The target is a bacterial HTH cro/C1-type domain-containing protein.

Target sequence: MDIREVFARNLRAARQAKGLSQEELAHRADIDRTYISSLERSVYNASIDVVERLATVLDIEACELLKRPPKEMPTELDD

Starting antibody Fv, numbered sequentially along each chain: VH: QITLKESGPTLVKPTQTLTLTCTFSGFSDDYQFERQSWIRQPPGKALEWLASIFSKGEKQYNPSLKSRLTVTKDTSKNQVVLTMTNMDPVDTATYYCARLEIIWGEYWGQGTLVTVSS VL: DIQMTQSPSSLSTSVGDRVTITCRASQDIDDDLAWYQQKPGKAPKLLIYDASDRGSGVASRFSGSGSGTDFTFTISSLQPEDVATYFCQQSESSEYTFGQGTKLEIK

This is the structural model for those sequences.
Amino acid sequence: MDIREVFARNLRAARQAKGLSQEELAHRADIDRTYISSLERSVYNASIDVVERLATVLDIEACELLKRPPKEMPTELDD
Amino acid sequence: QITLKESGPTLVKPTQTLTLTCTFSGFSDDYQFERQSWIRQPPGKALEWLASIFSKGEKQYNPSLKSRLTVTKDTSKNQVVLTMTNMDPVDTATYYCARLEIIWGEYWGQGTLVTVSS
Amino acid sequence: DIQMTQSPSSLSTSVGDRVTITCRASQDIDDDLAWYQQKPGKAPKLLIYDASDRGSGVASRFSGSGSGTDFTFTISSLQPEDVATYFCQQSESSEYTFGQGTKLEIK
């Protein structure tokens, strides 16, 4: 799994844990909403400064946004 | 292999409190972005989200039902518990536990039908 | 609360036909929309996430498009095993909401 996908998934989950819309997160982080949307879709690379700013707004350590899910290989939804 | 399994009563009387347990396996709690959710579906109707709980204990509730719902997590037993107070016949539904926030690992239990009648 | 309005409510068509189902959100949800298939007595199965991304192992005849408020789900060539109810779900907010579903049948 690509690290950008890991970041995108963790960002979305952290935002939703705080009860924030993309618009609300963008406002608090002083980042364009379209950029937040692109990050959550793995379209853009986030700079270290952007990762830190988002982590601060979300009240988590920046490293948590880059942490891979343990013990699990997702992607199989085969019936 | 990740599995989720709902357990609890299938018949509840009006005004009683429903307690449902979701037992899960195949993952650990050291990843803070995992979310377990409760979702119900009345017969022939749309799905309705009830509550979610994250690995770190953050909780979220459907605002229209928040006063009736409590979700808790017992990490030692790999269980998430939903409590819903003051049950009414309109609450008759199939209740699912599910893991929805990680697209690469979306999983649903098979569901349990809870009937609320006198 | 974000409401999801789905159309049509039911659809009957022939094997091999193209099927189109639409979903409208009451406010902008970007591309945070999923499409599910549910057969009677079974839990839902995810087909499409993020409006257009196919889930792993999902047949290529299933596709999705749209962003903002208007979304479309398509089955390019209907197969007999596709008889089910299909519904959308938004995940832009943590307060997930679902469309009422479209019952798909074969003539």

All the structures and outcomes here are computed predictions rather than measurements, so real binding could differ.

Step 1 makes two swaps in the starting design, heavy-chain F54W + light-chain S91D, and the result is a large predicted gain. In CDR-H2, F54 rests only against target A17, whereas the broader tryptophan covers A13, Q16 and A17. Alanines a turn apart leave a low patch on a helix, which plausibly suits a wide, flat ring. In CDR-L3, D91 keeps the serine's backbone hydrogen bond to target Q16 and also bonds to it through its side chain. This step cannot divide the credit between the swaps, and both go into the working design.

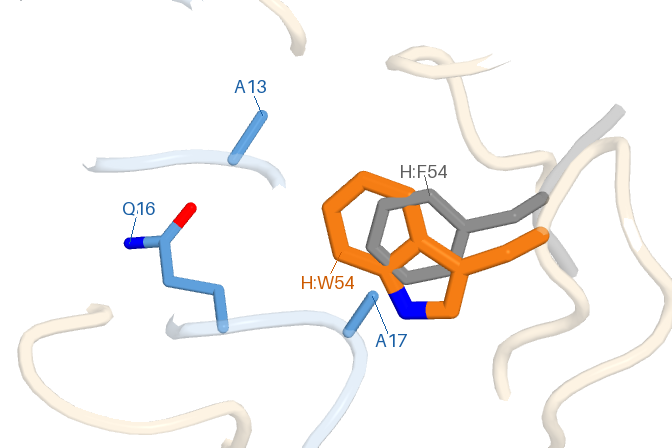
Heavy-chain F54W, with the old side chain in gray, the new one in orange, and target A13, Q16 and A17 in blue. In every panel, a dashed line is a polar contact in that particular model; some don't hold up in repeat predictions, and the text doesn't count them.

Step 2, light-chain E92D, brings a predicted loss. This CDR-L3 glutamate holds target R15 through a salt bridge and a backbone hydrogen bond, lies against target S21 and bonds to the backbone of target Q22. Aspartate retains the R15 interactions but gives up S21 and Q22. The charge is the same and the side chain is one carbon shorter, so reach is the likely problem. E92 stays.

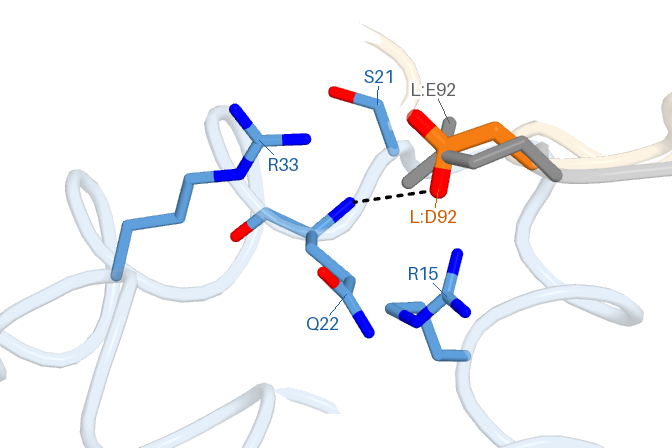
Light-chain E92D beside target R15, S21, Q22 and R33.

Step 3 tries light-chain Y96F, and the prediction is essentially unchanged. Neither ring makes a lasting contact with the target from this CDR-L3 position, so the hydroxyl appears to contribute little to the interface. The working design keeps Y96.

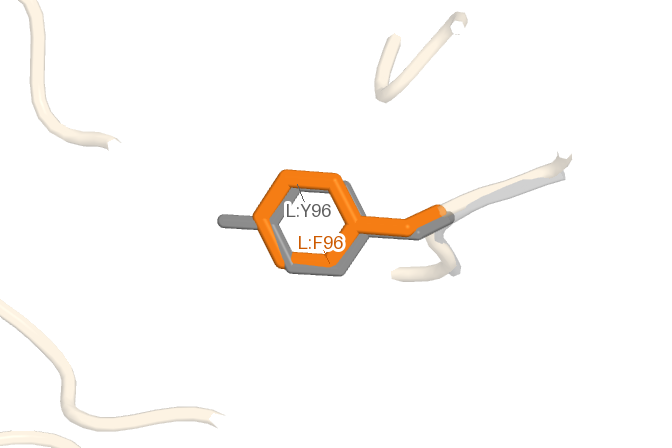
Light-chain Y96F, with no target residue near enough to draw.

In step 4, light-chain R54L gives neither a predicted gain nor a loss. Trading a positive charge for a hydrocarbon is a big chemical change, but neither residue engages the target from this part of CDR-L2. The swap is not carried forward.

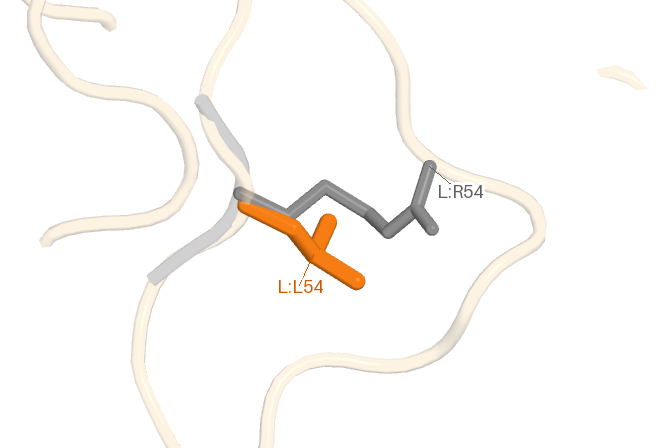
Light-chain R54L, with no target residue in close range.

Step 5 is light-chain S56H, which comes out about level with the working design. The CDR-L2 serine has no consistent partner, while histidine leans on target E76 and hydrogen-bonds to it. E76 lies near the target's C-terminus, where flexibility could make an added contact worth little. S56 is retained.

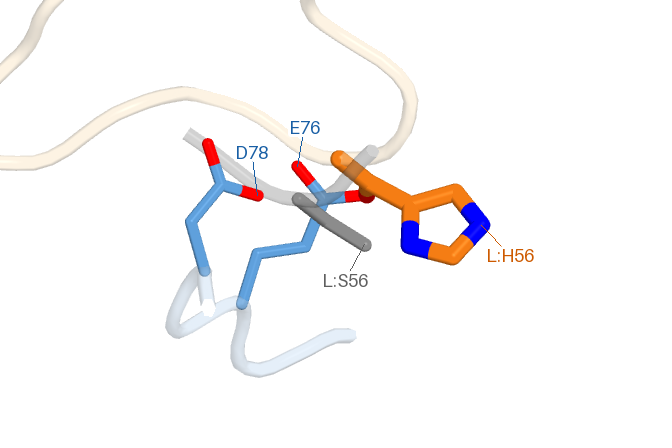
Light-chain S56H near target E76 and D78.

Step 6 introduces heavy-chain W104Y, with no appreciable predicted effect. The CDR-H3 tryptophan only grazes target M73, and tyrosine settles against target E72 instead. This looks like an exchange of one minor contact on the target's tail for another, and W104 remains.

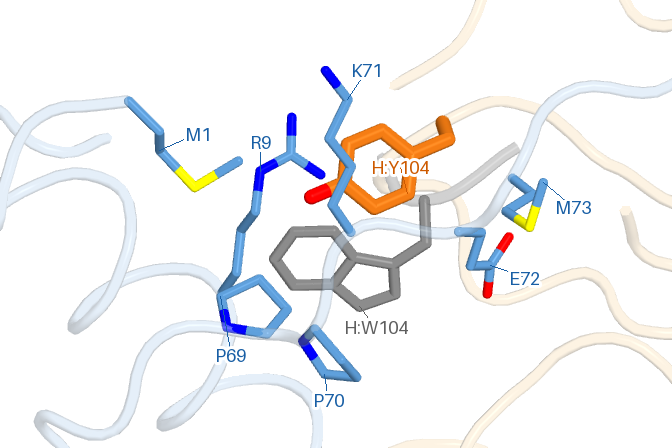
Heavy-chain W104Y among target residues including R9, P69, E72 and M73.

With heavy-chain D30R in step 7, the prediction hardly moves. In CDR-H1, D30 makes a backbone hydrogen bond to target K67, whereas arginine finds no stable partner. Heavy-chain F33 also loses touch with target I60. Both contacts seem dispensable here, but the swap offers no benefit and is set aside.

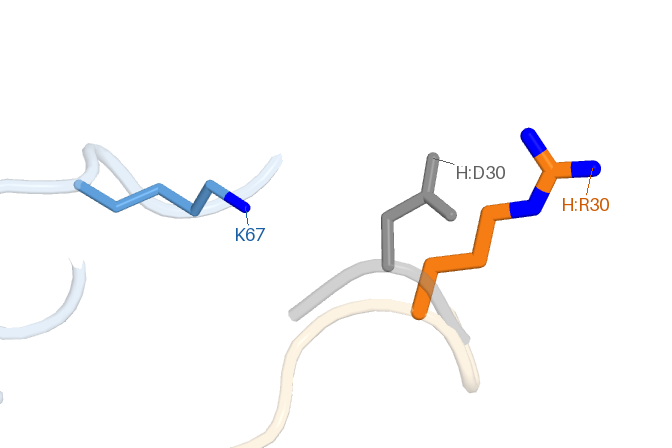
Heavy-chain D30R next to target K67.

Step 8 combines heavy-chain W54A + light-chain D50L, and the predicted loss is large. Alanine reaches only target A17, giving up the ring's contact with A13 and Q16. In CDR-L2, leucine replaces the aspartate's salt bridges to target R9 and R12 with packing against target R41. The antibody also shifts on the target, and heavy-chain R35 loses its hydrogen bond to target Q16, though it now lies against Q16 and A17. Either swap could be responsible, and neither is kept.

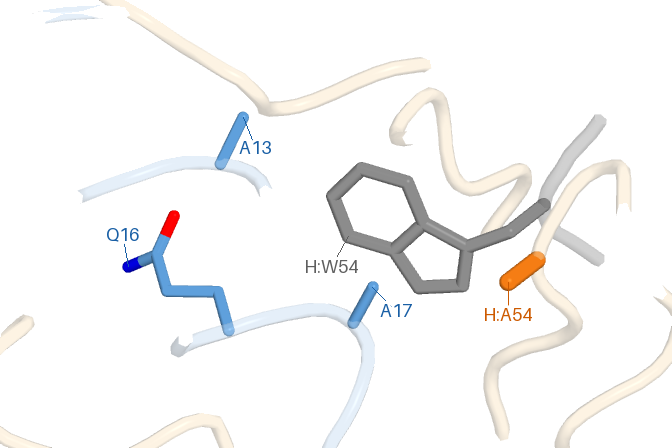
Heavy-chain W54A facing target A13, Q16 and A17.

Step 9, heavy-chain Q60V, produces a large predicted loss. The CDR-H2 glutamine hydrogen-bonds to the backbone of target Q16 and A17, near the end of their helix. Valine is short, has no polar group and merely brushes Q16. Farther away, light-chain D28 loses its salt bridge to target R33 and light-chain D30 lets go of target Q22. Those backbone bonds may therefore help seat the whole Fv, and Q60 stays.

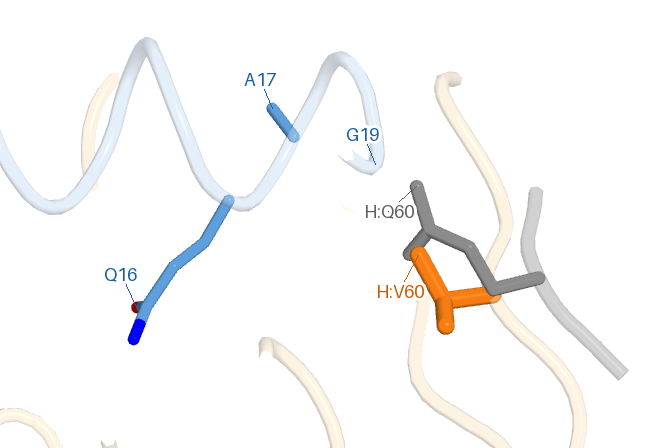
Heavy-chain Q60V alongside target Q16, A17 and G19.

Step 10 pairs heavy-chain Q60N + W104K, for a predicted loss. Asparagine still bonds to the backbone of target A17 but misses Q16. Lysine trades the tryptophan's faint contact with target M73 for a hydrogen bond to the backbone of target K71. Other contacts come and go, with heavy-chain I102 meeting target R9 and heavy-chain S28 leaving target P70. An amide that falls short would fit the valine result, although the lysine may also contribute. Both swaps are dropped.

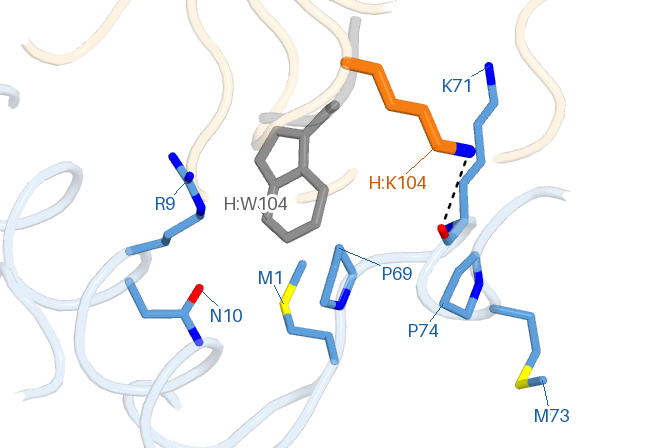
Heavy-chain W104K with target residues including R9, P69, K71 and M73.

In step 11, heavy-chain W54Y leads to a large predicted loss. Like phenylalanine and alanine before it, tyrosine touches only target A17. Light-chain D30 and S93 also lose their respective contacts with target Q22 and S21, and a new salt bridge from heavy-chain E58 to target K18 does not compensate. As a lone swap, this isolates the value of W54, which is kept. A single aromatic ring is apparently too small to span target A13, Q16 and A17.

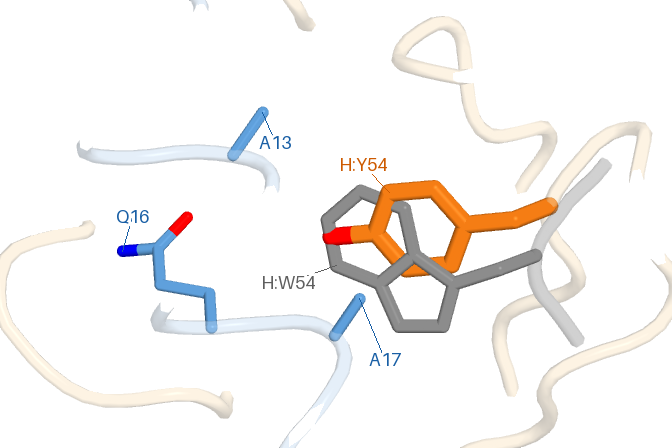
Heavy-chain W54Y opposite target A13, Q16 and A17.

Step 12 tests heavy-chain Y31L + light-chain D30N and returns a large predicted loss. In CDR-H1, Y31 hydrogen-bonds to target N10 and nestles against N10, R68, P69 and P70, while leucine touches just P70 and M73. In CDR-L1, N30 preserves the hydrogen bonds to target Q22 and S37 but, being neutral, forfeits the salt bridge to target R41. Its light-chain neighbors D31 and D32 lose salt bridges to target R12 and R15, respectively. With both loops disturbed, the blame cannot be assigned to one swap, and the pair is discarded.

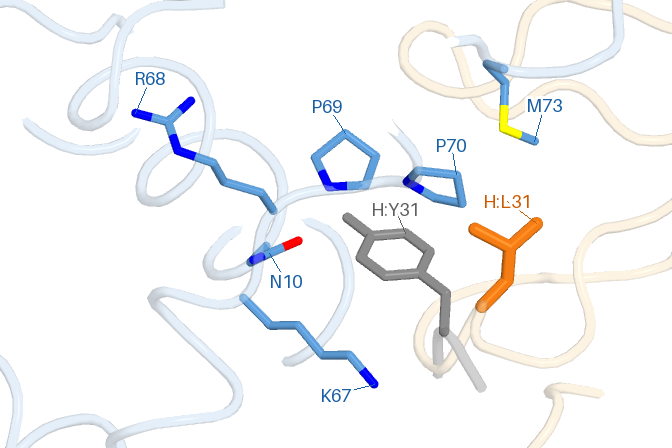
Heavy-chain Y31L amid target residues including N10, R68, P69, P70 and M73.

Step 13 makes heavy-chain Y31D alone, and the outcome is a predicted loss. Aspartate forms a salt bridge with target R9 and still touches P70, but it leaves N10, R68 and P69. At target E64, a hydrogen bond from heavy-chain Q32 gives way to a salt bridge from heavy-chain K56. The new charge pairs seem a poor substitute for a ring that fits between the helix and the tail while also hydrogen-bonding. Y31 stays.

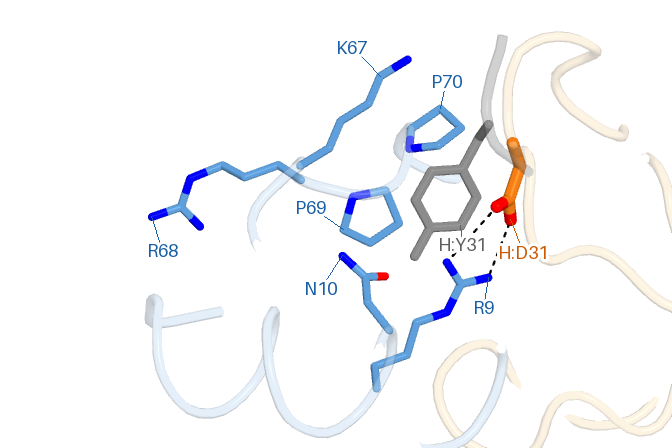
Heavy-chain Y31D near target R9, N10 and K67 through P70.

Step 14, light-chain D31F, yields a predicted gain. This CDR-L1 aspartate has a salt bridge to target R12, and phenylalanine replaces it by lying against target R12, E40 and R41. Charged as they are, these residues offer hydrocarbon stems, and arginine's flat end can also pair well with an aromatic ring. Covering that surface probably outweighs the salt bridge, especially as light-chain D32 and D50 still pair with R12. F31 joins the working design.

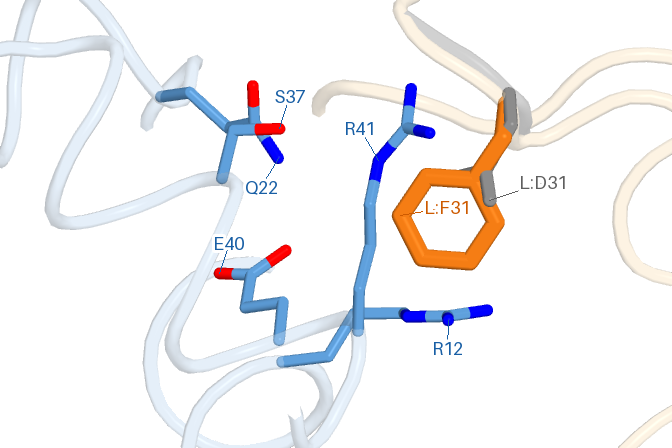
Light-chain D31F with target R12, Q22, S37, E40 and R41.

Step 15 applies heavy-chain E101F + light-chain S93V to the updated working design, at a predicted loss. In CDR-H3, phenylalanine reaches target M73 where glutamate has no regular contact. In CDR-L3, valine touches target S21 just as serine does. Heavy-chain I102 picks up target R9 and N10, but heavy-chain I103 leaves R9 and heavy-chain R35 loses its hydrogen bond to target Q16. That rearrangement may be the cost, though the contacts don't single out either swap. Neither is adopted.

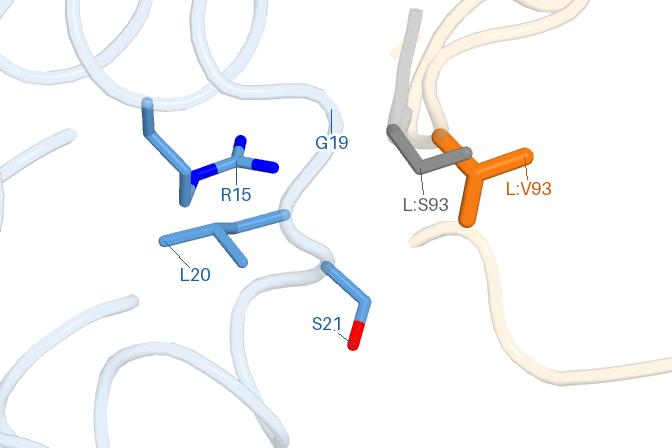
Light-chain S93V beside target R15, G19, L20 and S21.

Step 16 revisits heavy-chain W104Y, now with light-chain F31 present, and again the prediction holds about steady. Tyrosine rests on target P70 this time, replacing the tryptophan's glancing contact with M73, while light-chain D50 loses its salt bridge to target R9. The tyrosine's change of partner since step 6 suggests that this position has no well-defined pocket. W104 is left in place.

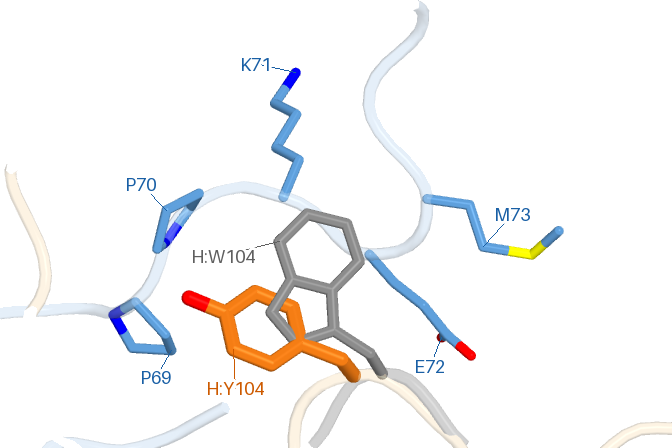
Heavy-chain W104Y along target P69 through M73.

In step 17, light-chain D50Q makes little predicted difference. The CDR-L2 aspartate's salt bridges to target R9 and R12 disappear, and glutamine only skims target R41. Light-chain D30 also loses its salt bridge to R41. The contacts don't explain why so much can go at so little cost, but the charge at light-chain position 50 appears optional in this background. The working design keeps D50.

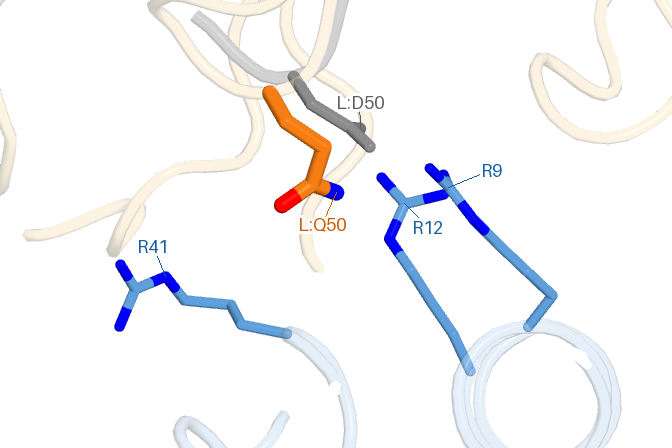
Light-chain D50Q near target R9, R12 and R41.

The best design overall is the one from step 14, with heavy-chain F54W + light-chain D31F + light-chain S91D. It shows a large predicted gain over the start, and its interface is modelled with confidence.

Final sequence: VH: QITLKESGPTLVKPTQTLTLTCTFSGFSDDYQFERQSWIRQPPGKALEWLASIWSKGEKQYNPSLKSRLTVTKDTSKNQVVLTMTNMDPVDTATYYCARLEIIWGEYWGQGTLVTVSS VL: DIQMTQSPSSLSTSVGDRVTITCRASQDIDFDLAWYQQKPGKAPKLLIYDASDRGSGVASRFSGSGSGTDFTFTISSLQPEDVATYFCQQDESSEYTFGQGTKLEIK

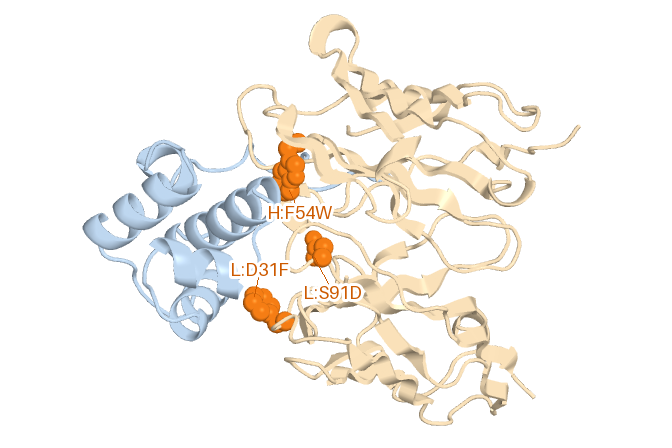
The whole final complex, with the target in pale blue, the binder in pale orange and the side chains that differ from the start as orange spheres.

For this target, the predictions favor a binder that closely covers the helix carrying R9 through A17. The clearest preferences are on the heavy chain: a tryptophan at 54 to span target A13, Q16 and A17, a glutamine at 60 to reach the backbone of target Q16 and A17, and a tyrosine at 31 between target N10 and the R68 to P70 stretch. Heavy-chain F33 adds packing, while heavy-chain R35 and light-chain D91 hydrogen-bond to target Q16, though none of these is tested alone.

On the light chain, the predictions favor a phenylalanine at 31 against target R12, E40 and R41, and a glutamate at 92 long enough to reach target S21 and Q22 while holding R15. Acidic residues around them complement the target's arginines, but an individual salt bridge can be expendable, or worth less than a well-placed ring.

The swaps to avoid are those that shrink heavy-chain W54, Q60 or Y31, or light-chain E92. Keeping the aromatic character at heavy-chain 54 or the charge at light-chain 92 is not enough. Swaps at the tested positions that face no target residue bring no predicted gain, and neither do those that add contacts to the target's tail from K71 onward.